# Reading a nanobody interface, swap by swap

The target is a heme-degrading domain-containing protein from an unclassified Clostridium.

Target sequence: MGEYERRLSELKQETEEIHFKRFLAEDAYKLGNRMVQAAMDKGVDLAVMIRVNQKMMFYFAFDGTDLNHERAVIRKSNVSDAFRCPSLKIFYELQQSGLTIKDRGRDPMEYLALGGAVPIYVEQAGIIGTICVSGMSHFEDHQFAVDCIKGYLAGSI

Starting nanobody, numbered sequentially along the chain: EVQLVESGGGLVQAGGSLRLSCAASGRTRNIYYVGWFRQAPGKERTFVARIIGATDRTYYADSVKGRFTISRDNAKNTVYLQMNSLKPEDTAIYYCAALRLESLISFKTYWGQGTQVTVSS

Backbone model:
Amino acid sequence: MGEYERRLSELKQETEEIHFKRFLAEDAYKLGNRMVQAAMDKGVDLAVMIRVNQKMMFYFAFDGTDLNHERAVIRKSNVSDAFRCPSLKIFYELQQSGLTIKDRGRDPMEYLALGGAVPIYVEQAGIIGTICVSGMSHFEDHQFAVDCIKGYLAGSI
Amino acid sequence: EVQLVESGGGLVQAGGSLRLSCAASGRTRNIYYVGWFRQAPGKERTFVARIIGATDRTYYADSVKGRFTISRDNAKNTVYLQMNSLKPEDTAIYYCAALRLESLISFKTYWGQGTQVTVSS
């Protein structure tokens, strides 16, 4: 029980740190390719999707993925878009409450409350889209997305 | 490969102010954040403040909100912690930390040596 509260607190802090000053099509291209290269380096097969205002800006799927992975990134992204938070946050909230995504008024065929979708937060504009992966455990999917975003954002002090 | 050097610690009376500095050198590109942690005697190291390189957004522990301000000077590769309205419970060794990207998704935290802050009543 205390574990869910701790995980949610960690996610809140993490989410507050992952902000962009801007996010254009060139960012989706660069970040998407960074994620694909990182997956290659890690030796994992993923589906990778970036959406801005529900417009697909980037998609790549490794040979070891299938249509279920494609559906998963869409369905995870739908959770992040609807609840305006990482999909892993909703997973923990549902686990803590004992509820399902259907109990939250969402169709399970279109909404998958598992980790892997992270919102694109732009300063002065708010959340404008989602960065999503599927292909590992959903906890690893979330962490991979976060690490790639942080890597893209890293700069000089 | 990143060296962090803190300075500005010392003895100050309660209610006083200090400014800590953290000068970064070496491979200072690809730093995600720079921040401050502190460790009181016999206690664990705890978060104080950090500044995110990409956005200049700052984040503070509740115990220091409104009293401490983190800032940076990119030209000097230096991060500052302005500490106002100091209390005896702020007494600790203050450590600078930088989270640096080492590969596409691998991060490492670099630590400074620490600087002592002592707040007398």

Every structure and binding outcome here comes from computational prediction, not from measurement.

## 1. V34L+R57S+I105E

What happens when V34L+R57S+I105E changes all three CDRs of the starting design, our first baseline? The mutant is predicted to bind far worse, with no reliable pose.

In the baseline, V34 rests on target I157, R57 pairs with target H19 and E123, and I105 lies against the target's helical F144, D147 and C148. Serine gives up a salt bridge, and glutamate brings negative charge to a partly nonpolar patch beside an aspartate. Either could hurt, but their effects cannot be separated.

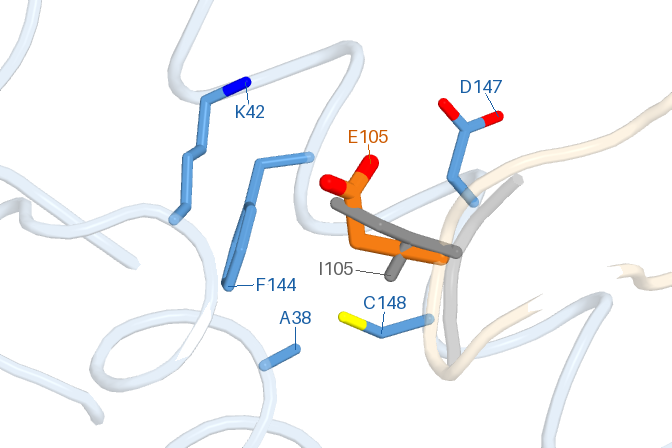
I105E near target F144, D147 and C148, with the old side chain gray, the new one orange and the target's residues blue. Throughout, dashed lines are the polar contacts of just the one model drawn; only those that persist from model to model count as bonds in the text.

## 2. L99E

What does a negative charge do in CDR3, with L99E? Predicted binding is about the same, so the baseline stays.

L99 has no lasting contact with the target, whereas E99 forms a salt bridge with target K150. The cost of pulling water away from both charges may offset their attraction.

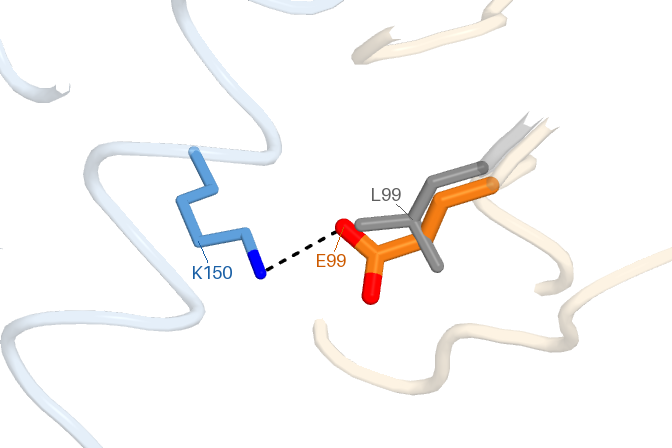
L99E beside target K150.

## 3. L104P

How does CDR3 respond to L104P? This mutant is expected to be a much weaker binder, and no dependable pose emerges.

L104 lies along a target helix at R34, Q37 and A38, and its backbone hydrogen-bonds to R34. Proline has less reach, lacks an amide hydrogen and constrains the loop, so it probably disturbs both packing and backbone bonding.

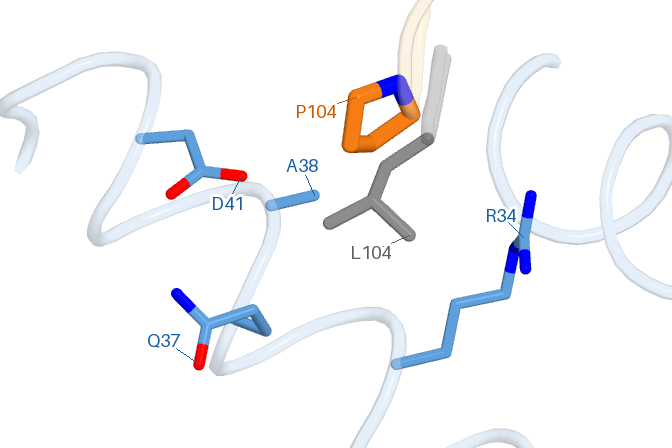
L104P near target R34, Q37, A38 and D41.

## 4. R29F+G53W+S106K

What comes of R29F+G53W+S106K, a swap in each CDR? The calculation shows no real preference, and the baseline is kept.

R29 only grazes target G155 and S156, while G53 and S106 make no persistent contact. None of the replacements engages the target steadily, which likely explains why such different chemistry matters so little.

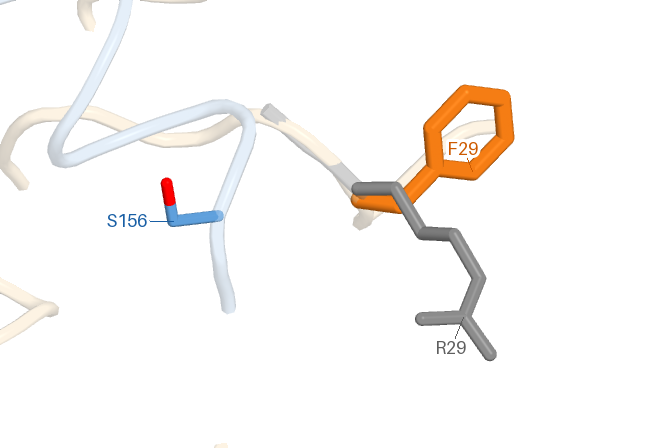
R29F near target S156.

## 5. Y32G+Y59R+L104I

Where does Y32G+Y59R+L104I lead? It is strongly disfavored by the calculation, which finds no convincing pose.

Y32 in CDR1 hydrogen-bonds to the backbone of target E17 and leans on target K150 and L153, and glycine removes that whole side chain. Arginine replaces the CDR2 ring against target E16, while isoleucine reshapes the contact with the target's R34 helix. Losing Y32 is a plausible cause, though it is not isolated.

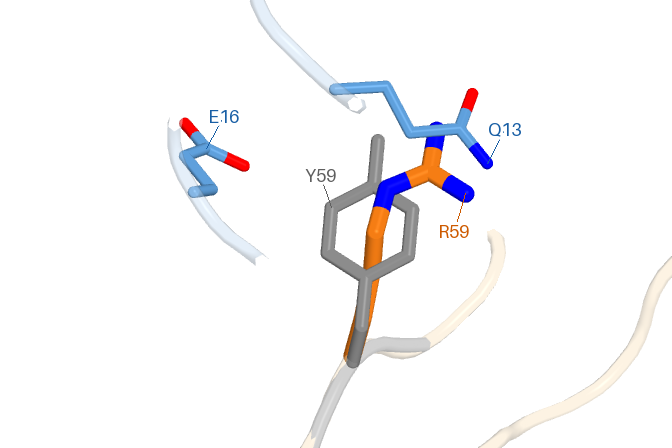
Y59R laid onto the baseline's pose, near target Q13 and E16.

## 6. A54W+L101I+S103Y

How does the interface take A54W+L101I+S103Y? Binding is predicted to be far weaker, and the pose becomes uncertain.

A54 in CDR2 sits against target L153. In CDR3, L101 covers target G151 and S103 just brushes target R34. Large rings replacing small residues may crowd the interface, although the altered branching at 101 could also contribute.

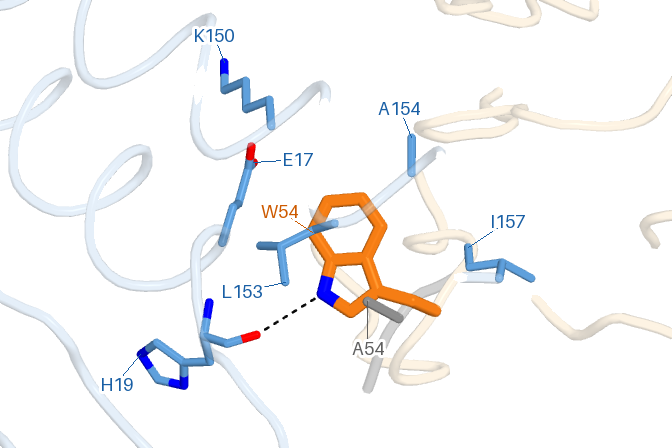
A54W near target E17, H19, K150, L153 and A154.

## 7. R29K+N30T+Y32L

What if the swaps all fall in CDR1, as in R29K+N30T+Y32L? The mutant is predicted to bind much worse and has no trustworthy pose.

R29 and N30 only skim the target's end loop, around A154 to S156. Y32 is more deeply engaged, and leucine offers neither its flat ring nor its hydrogen bond. That makes Y32L the likeliest cause, without proving it.

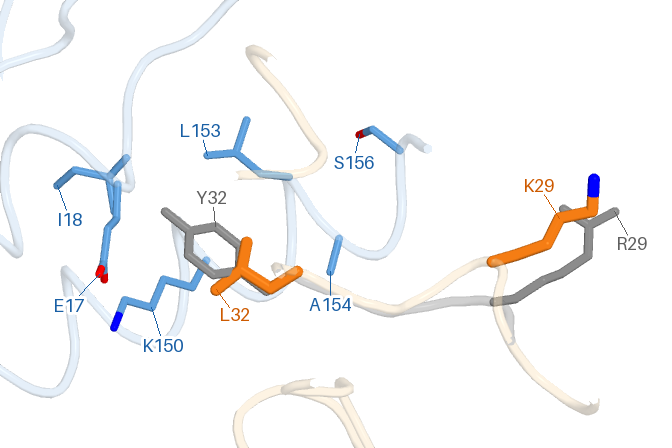
Y32L and R29K near target E17, I18, K150, L153 and S156.

## 8. T28F

What does a ring do at the edge of CDR1, with T28F? Expected binding is essentially unchanged, and the baseline stands.

T28 lightly touches target G155, S156 and I157, and F28 only brushes I157. The ring apparently finds little surface to bury against.

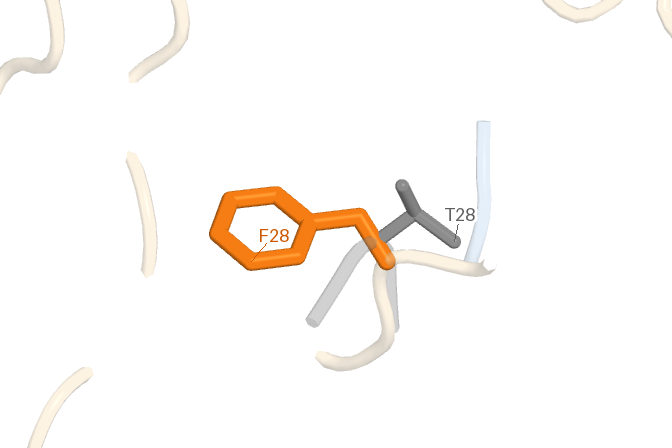
T28F, with no target residue close enough to be drawn.

## 9. T28N+I31Y+R57N

How does T28N+I31Y+R57N compare? It is predicted to bind about as well as the baseline and is not carried forward.

N28 remains peripheral. Y31 keeps the backbone hydrogen bond to target G155 and the packing on target I157. N57 loses arginine's contacts with target H19 and its salt bridge with target E123, but hydrogen-bonds to E123 instead. Nearby, binder A54 and T55 gain backbone hydrogen bonds to target L153 and K21, respectively, perhaps compensating. The salt bridge seems dispensable in this setting.

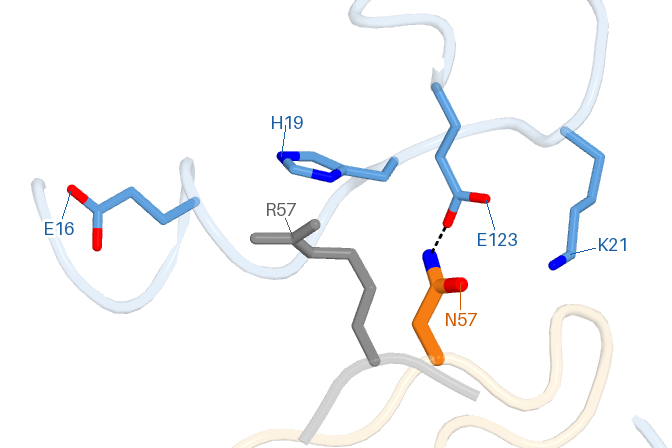
R57N near target E16, H19, K21 and E123.

## 10. Y59F

What is the effect of removing a CDR2 hydroxyl with Y59F? The mutant is predicted to bind better and becomes the baseline.

Y59 rests on target E16, while F59 reaches both E16 and E17. Glutamates have nonpolar carbon stems beneath their charged tips, and the plain ring may settle against these more easily.

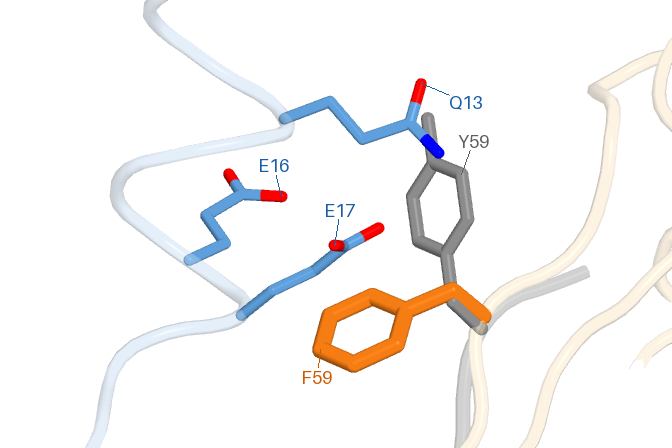
Y59F near target Q13, E16 and E17.

## 11. Y32S+R50I+L101F

What follows from Y32S+R50I+L101F? A far weaker binder is expected, with no well-defined pose.

Serine removes the ring that meets target K150 and L153. Isoleucine abolishes the salt bridge between R50 in CDR2 and target E17, and phenylalanine adds bulk over target G151. Any of these could account for the loss.

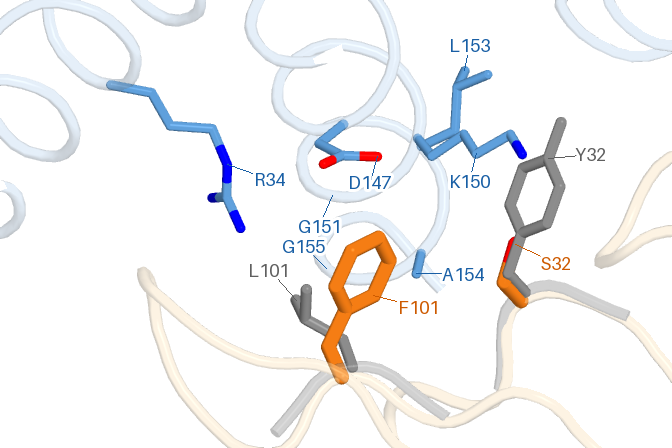
Y32S and L101F laid onto the baseline's pose, near target K150, G151, L153 and A154.

## 12. Y32F

What about removing a CDR1 hydroxyl with Y32F? This mutant is predicted to bind far more tightly and takes over as the baseline.

The hydrogen bond to the backbone of target E17 disappears. F32 packs against E17 while holding on to target K150 and L153, and binder L101 gains contact with target A154. The site seems to want an aromatic ring, with the hydroxyl costing more in fit or lost hydration than its bond repays. That reading also suits the ringless glycine, leucine and serine mutants, though each carried other swaps.

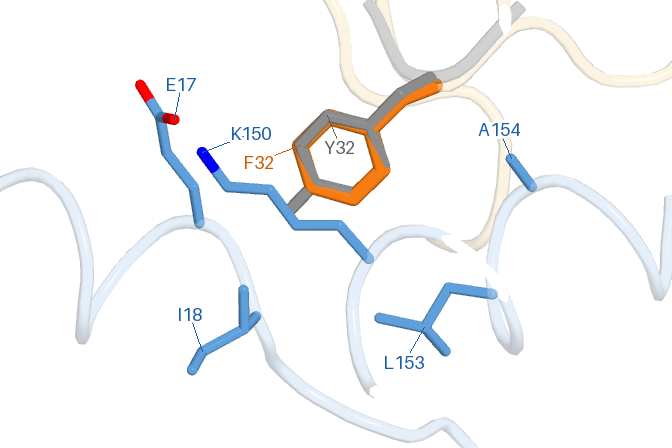
Y32F among target E17, I18, K150, L153 and A154.

## 13. L101V

How does a shorter CDR3 side chain fare in L101V? It is neither favored nor disfavored by the calculation, so leucine stays.

V101 still covers target G151 but no longer reaches target A154. That extra contact appears to contribute little.

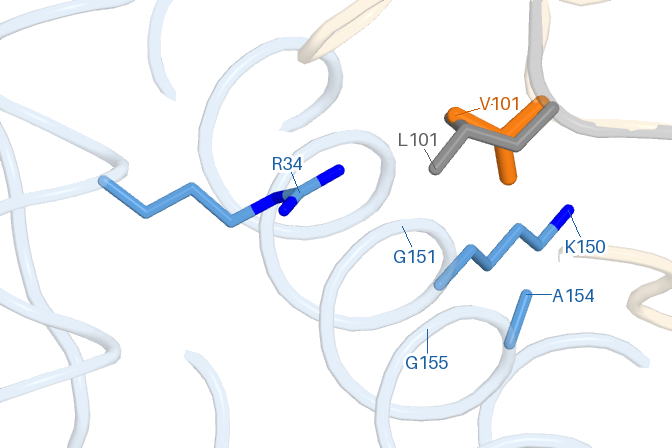
L101V near target K150, G151 and A154.

## 14. R50H+F59S+I105Y

What does R50H+F59S+I105Y do? The mutant is predicted to bind much more weakly, and its placement is unreliable.

Histidine is shorter than arginine and mostly neutral, a poor substitute in the salt bridge with target E17. Serine removes the ring on target E16 and E17. Tyrosine may crowd the spot where I105 meets target A38, F144, D147 and C148. The loss cannot be assigned to a single swap.

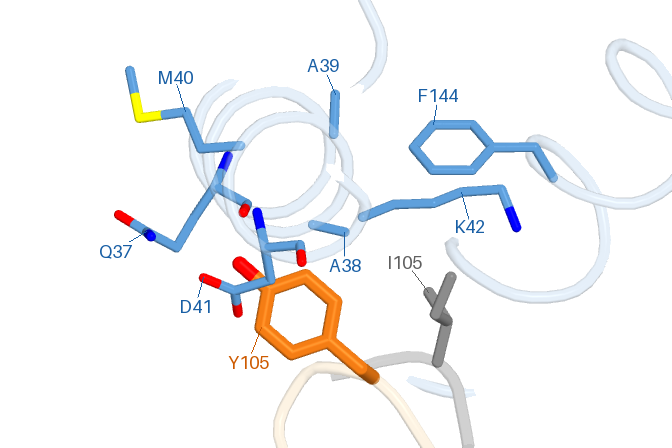
I105Y laid onto the baseline's pose, near target Q37, A38, D41, K42 and F144.

## 15. G53V+L99E+L101V

What happens when two earlier swaps join a new one in G53V+L99E+L101V? The combination is favored by the calculation, and all three enter the baseline.

G53 in CDR2 scarcely reaches target I157, whereas V53 packs against target G155. E99 again pairs with target K150, and V101 keeps G151 while giving up A154. Binder A24 and T28 gain packing on I157, and T28 also forms a backbone hydrogen bond with it.

A better-seated target tail may explain the gain. L99E and L101V each changed little alone, but G53V is never tried by itself, so the credit belongs to the set.

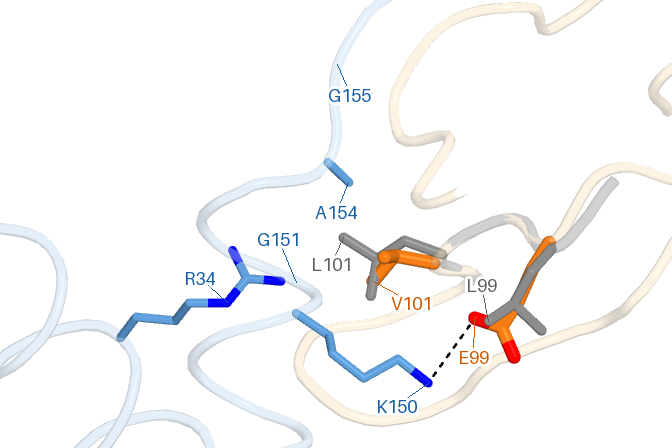
L101V and L99E near target R34, K150, G151 and A154.

## 16. T55Y

How does a larger CDR2 residue do in T55Y? It is predicted to bind worse, leaving the baseline in place.

T55 sits against the target's loop residues H19 and E123. Y55 trades E123 for target F20 and K21. Binder V53 gains contact with target S156, and binder R57 regains its hydrogen bond to H19 and salt bridge with E123. These contacts do not explain the decline.

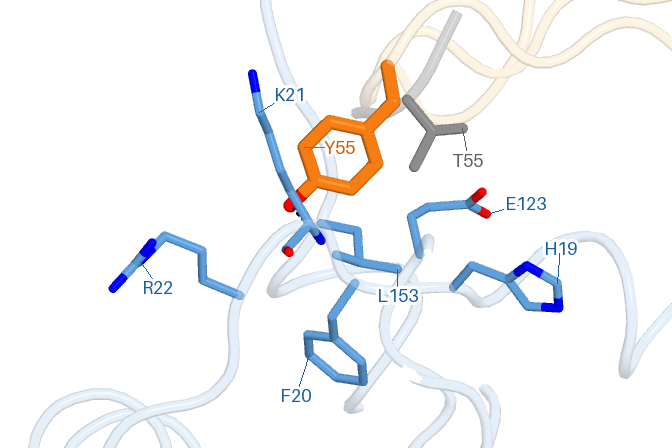
T55Y near target H19, F20, K21 and E123.

## 17. R29S+F32Y+L104P

What does R29S+F32Y+L104P bring? The mutant is expected to be a much weaker binder and is set aside.

S29 stays as peripheral as R29. Y32 restores the hydrogen bond to target E17 but loses packing on target E17, I18 and L153. P104 retains only target A38, losing R34 and Q37. Binder V101 picks up target A154, and binder I105 exchanges target C148 for K42. Earlier single swaps disfavored both tyrosine at 32 and proline at 104, so both probably contribute.

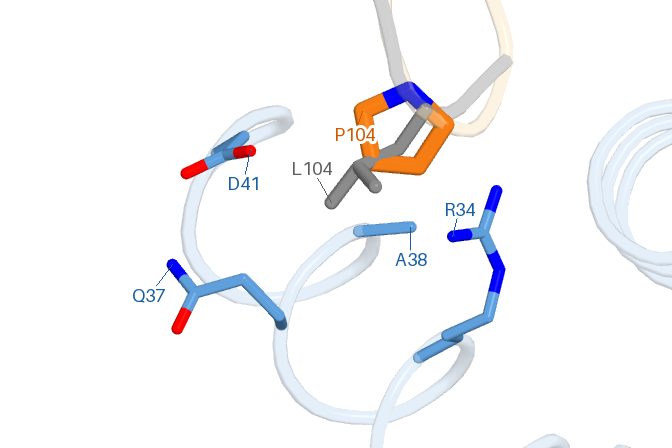
L104P beside target R34, Q37, A38 and D41.

## The best design and what the target wants

The best design is mutant 15, carrying Y32F+G53V+Y59F+L99E+L101V. It is predicted to bind far better than the start, with a confidently modelled interface.

Final sequence: EVQLVESGGGLVQAGGSLRLSCAASGRTRNIFYVGWFRQAPGKERTFVARIIVATDRTFYADSVKGRFTISRDNAKNTVYLQMNSLKPEDTAIYYCAAERVESLISFKTYWGQGTQVTVSS

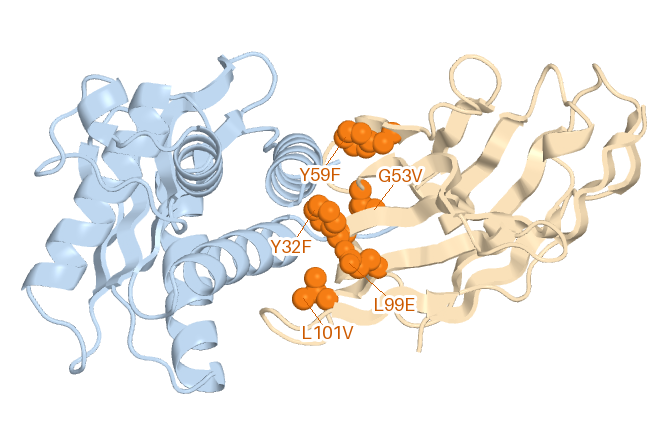
The final complex, with the target pale blue, the binder pale orange and the side chains that differ from the start as orange spheres.

The predictions favor aromatic rings without hydroxyls: above all binder F32 against target E17, I18, K150 and L153, and also F59 against target E16 and E17. They favor keeping L104 on the target's R34 helix and a compact threonine at 55. V53, E99 and V101 are favored as a set, alongside CDR1 backbone bonds to the target's tail.

The modelled interface also relies on R50 for a salt bridge with target E17, and on nonpolar I105 against target F144 and C148, although neither is tested alone. Binder positions 28, 29 and 106 appear more forgiving.

The calculations argue against proline at 104 and tyrosine at 55 and, less directly, against losing the ring at 32 or adding bulk at 54. Overall, they reward a close nonpolar fit more clearly than an extra hydrogen bond or salt bridge.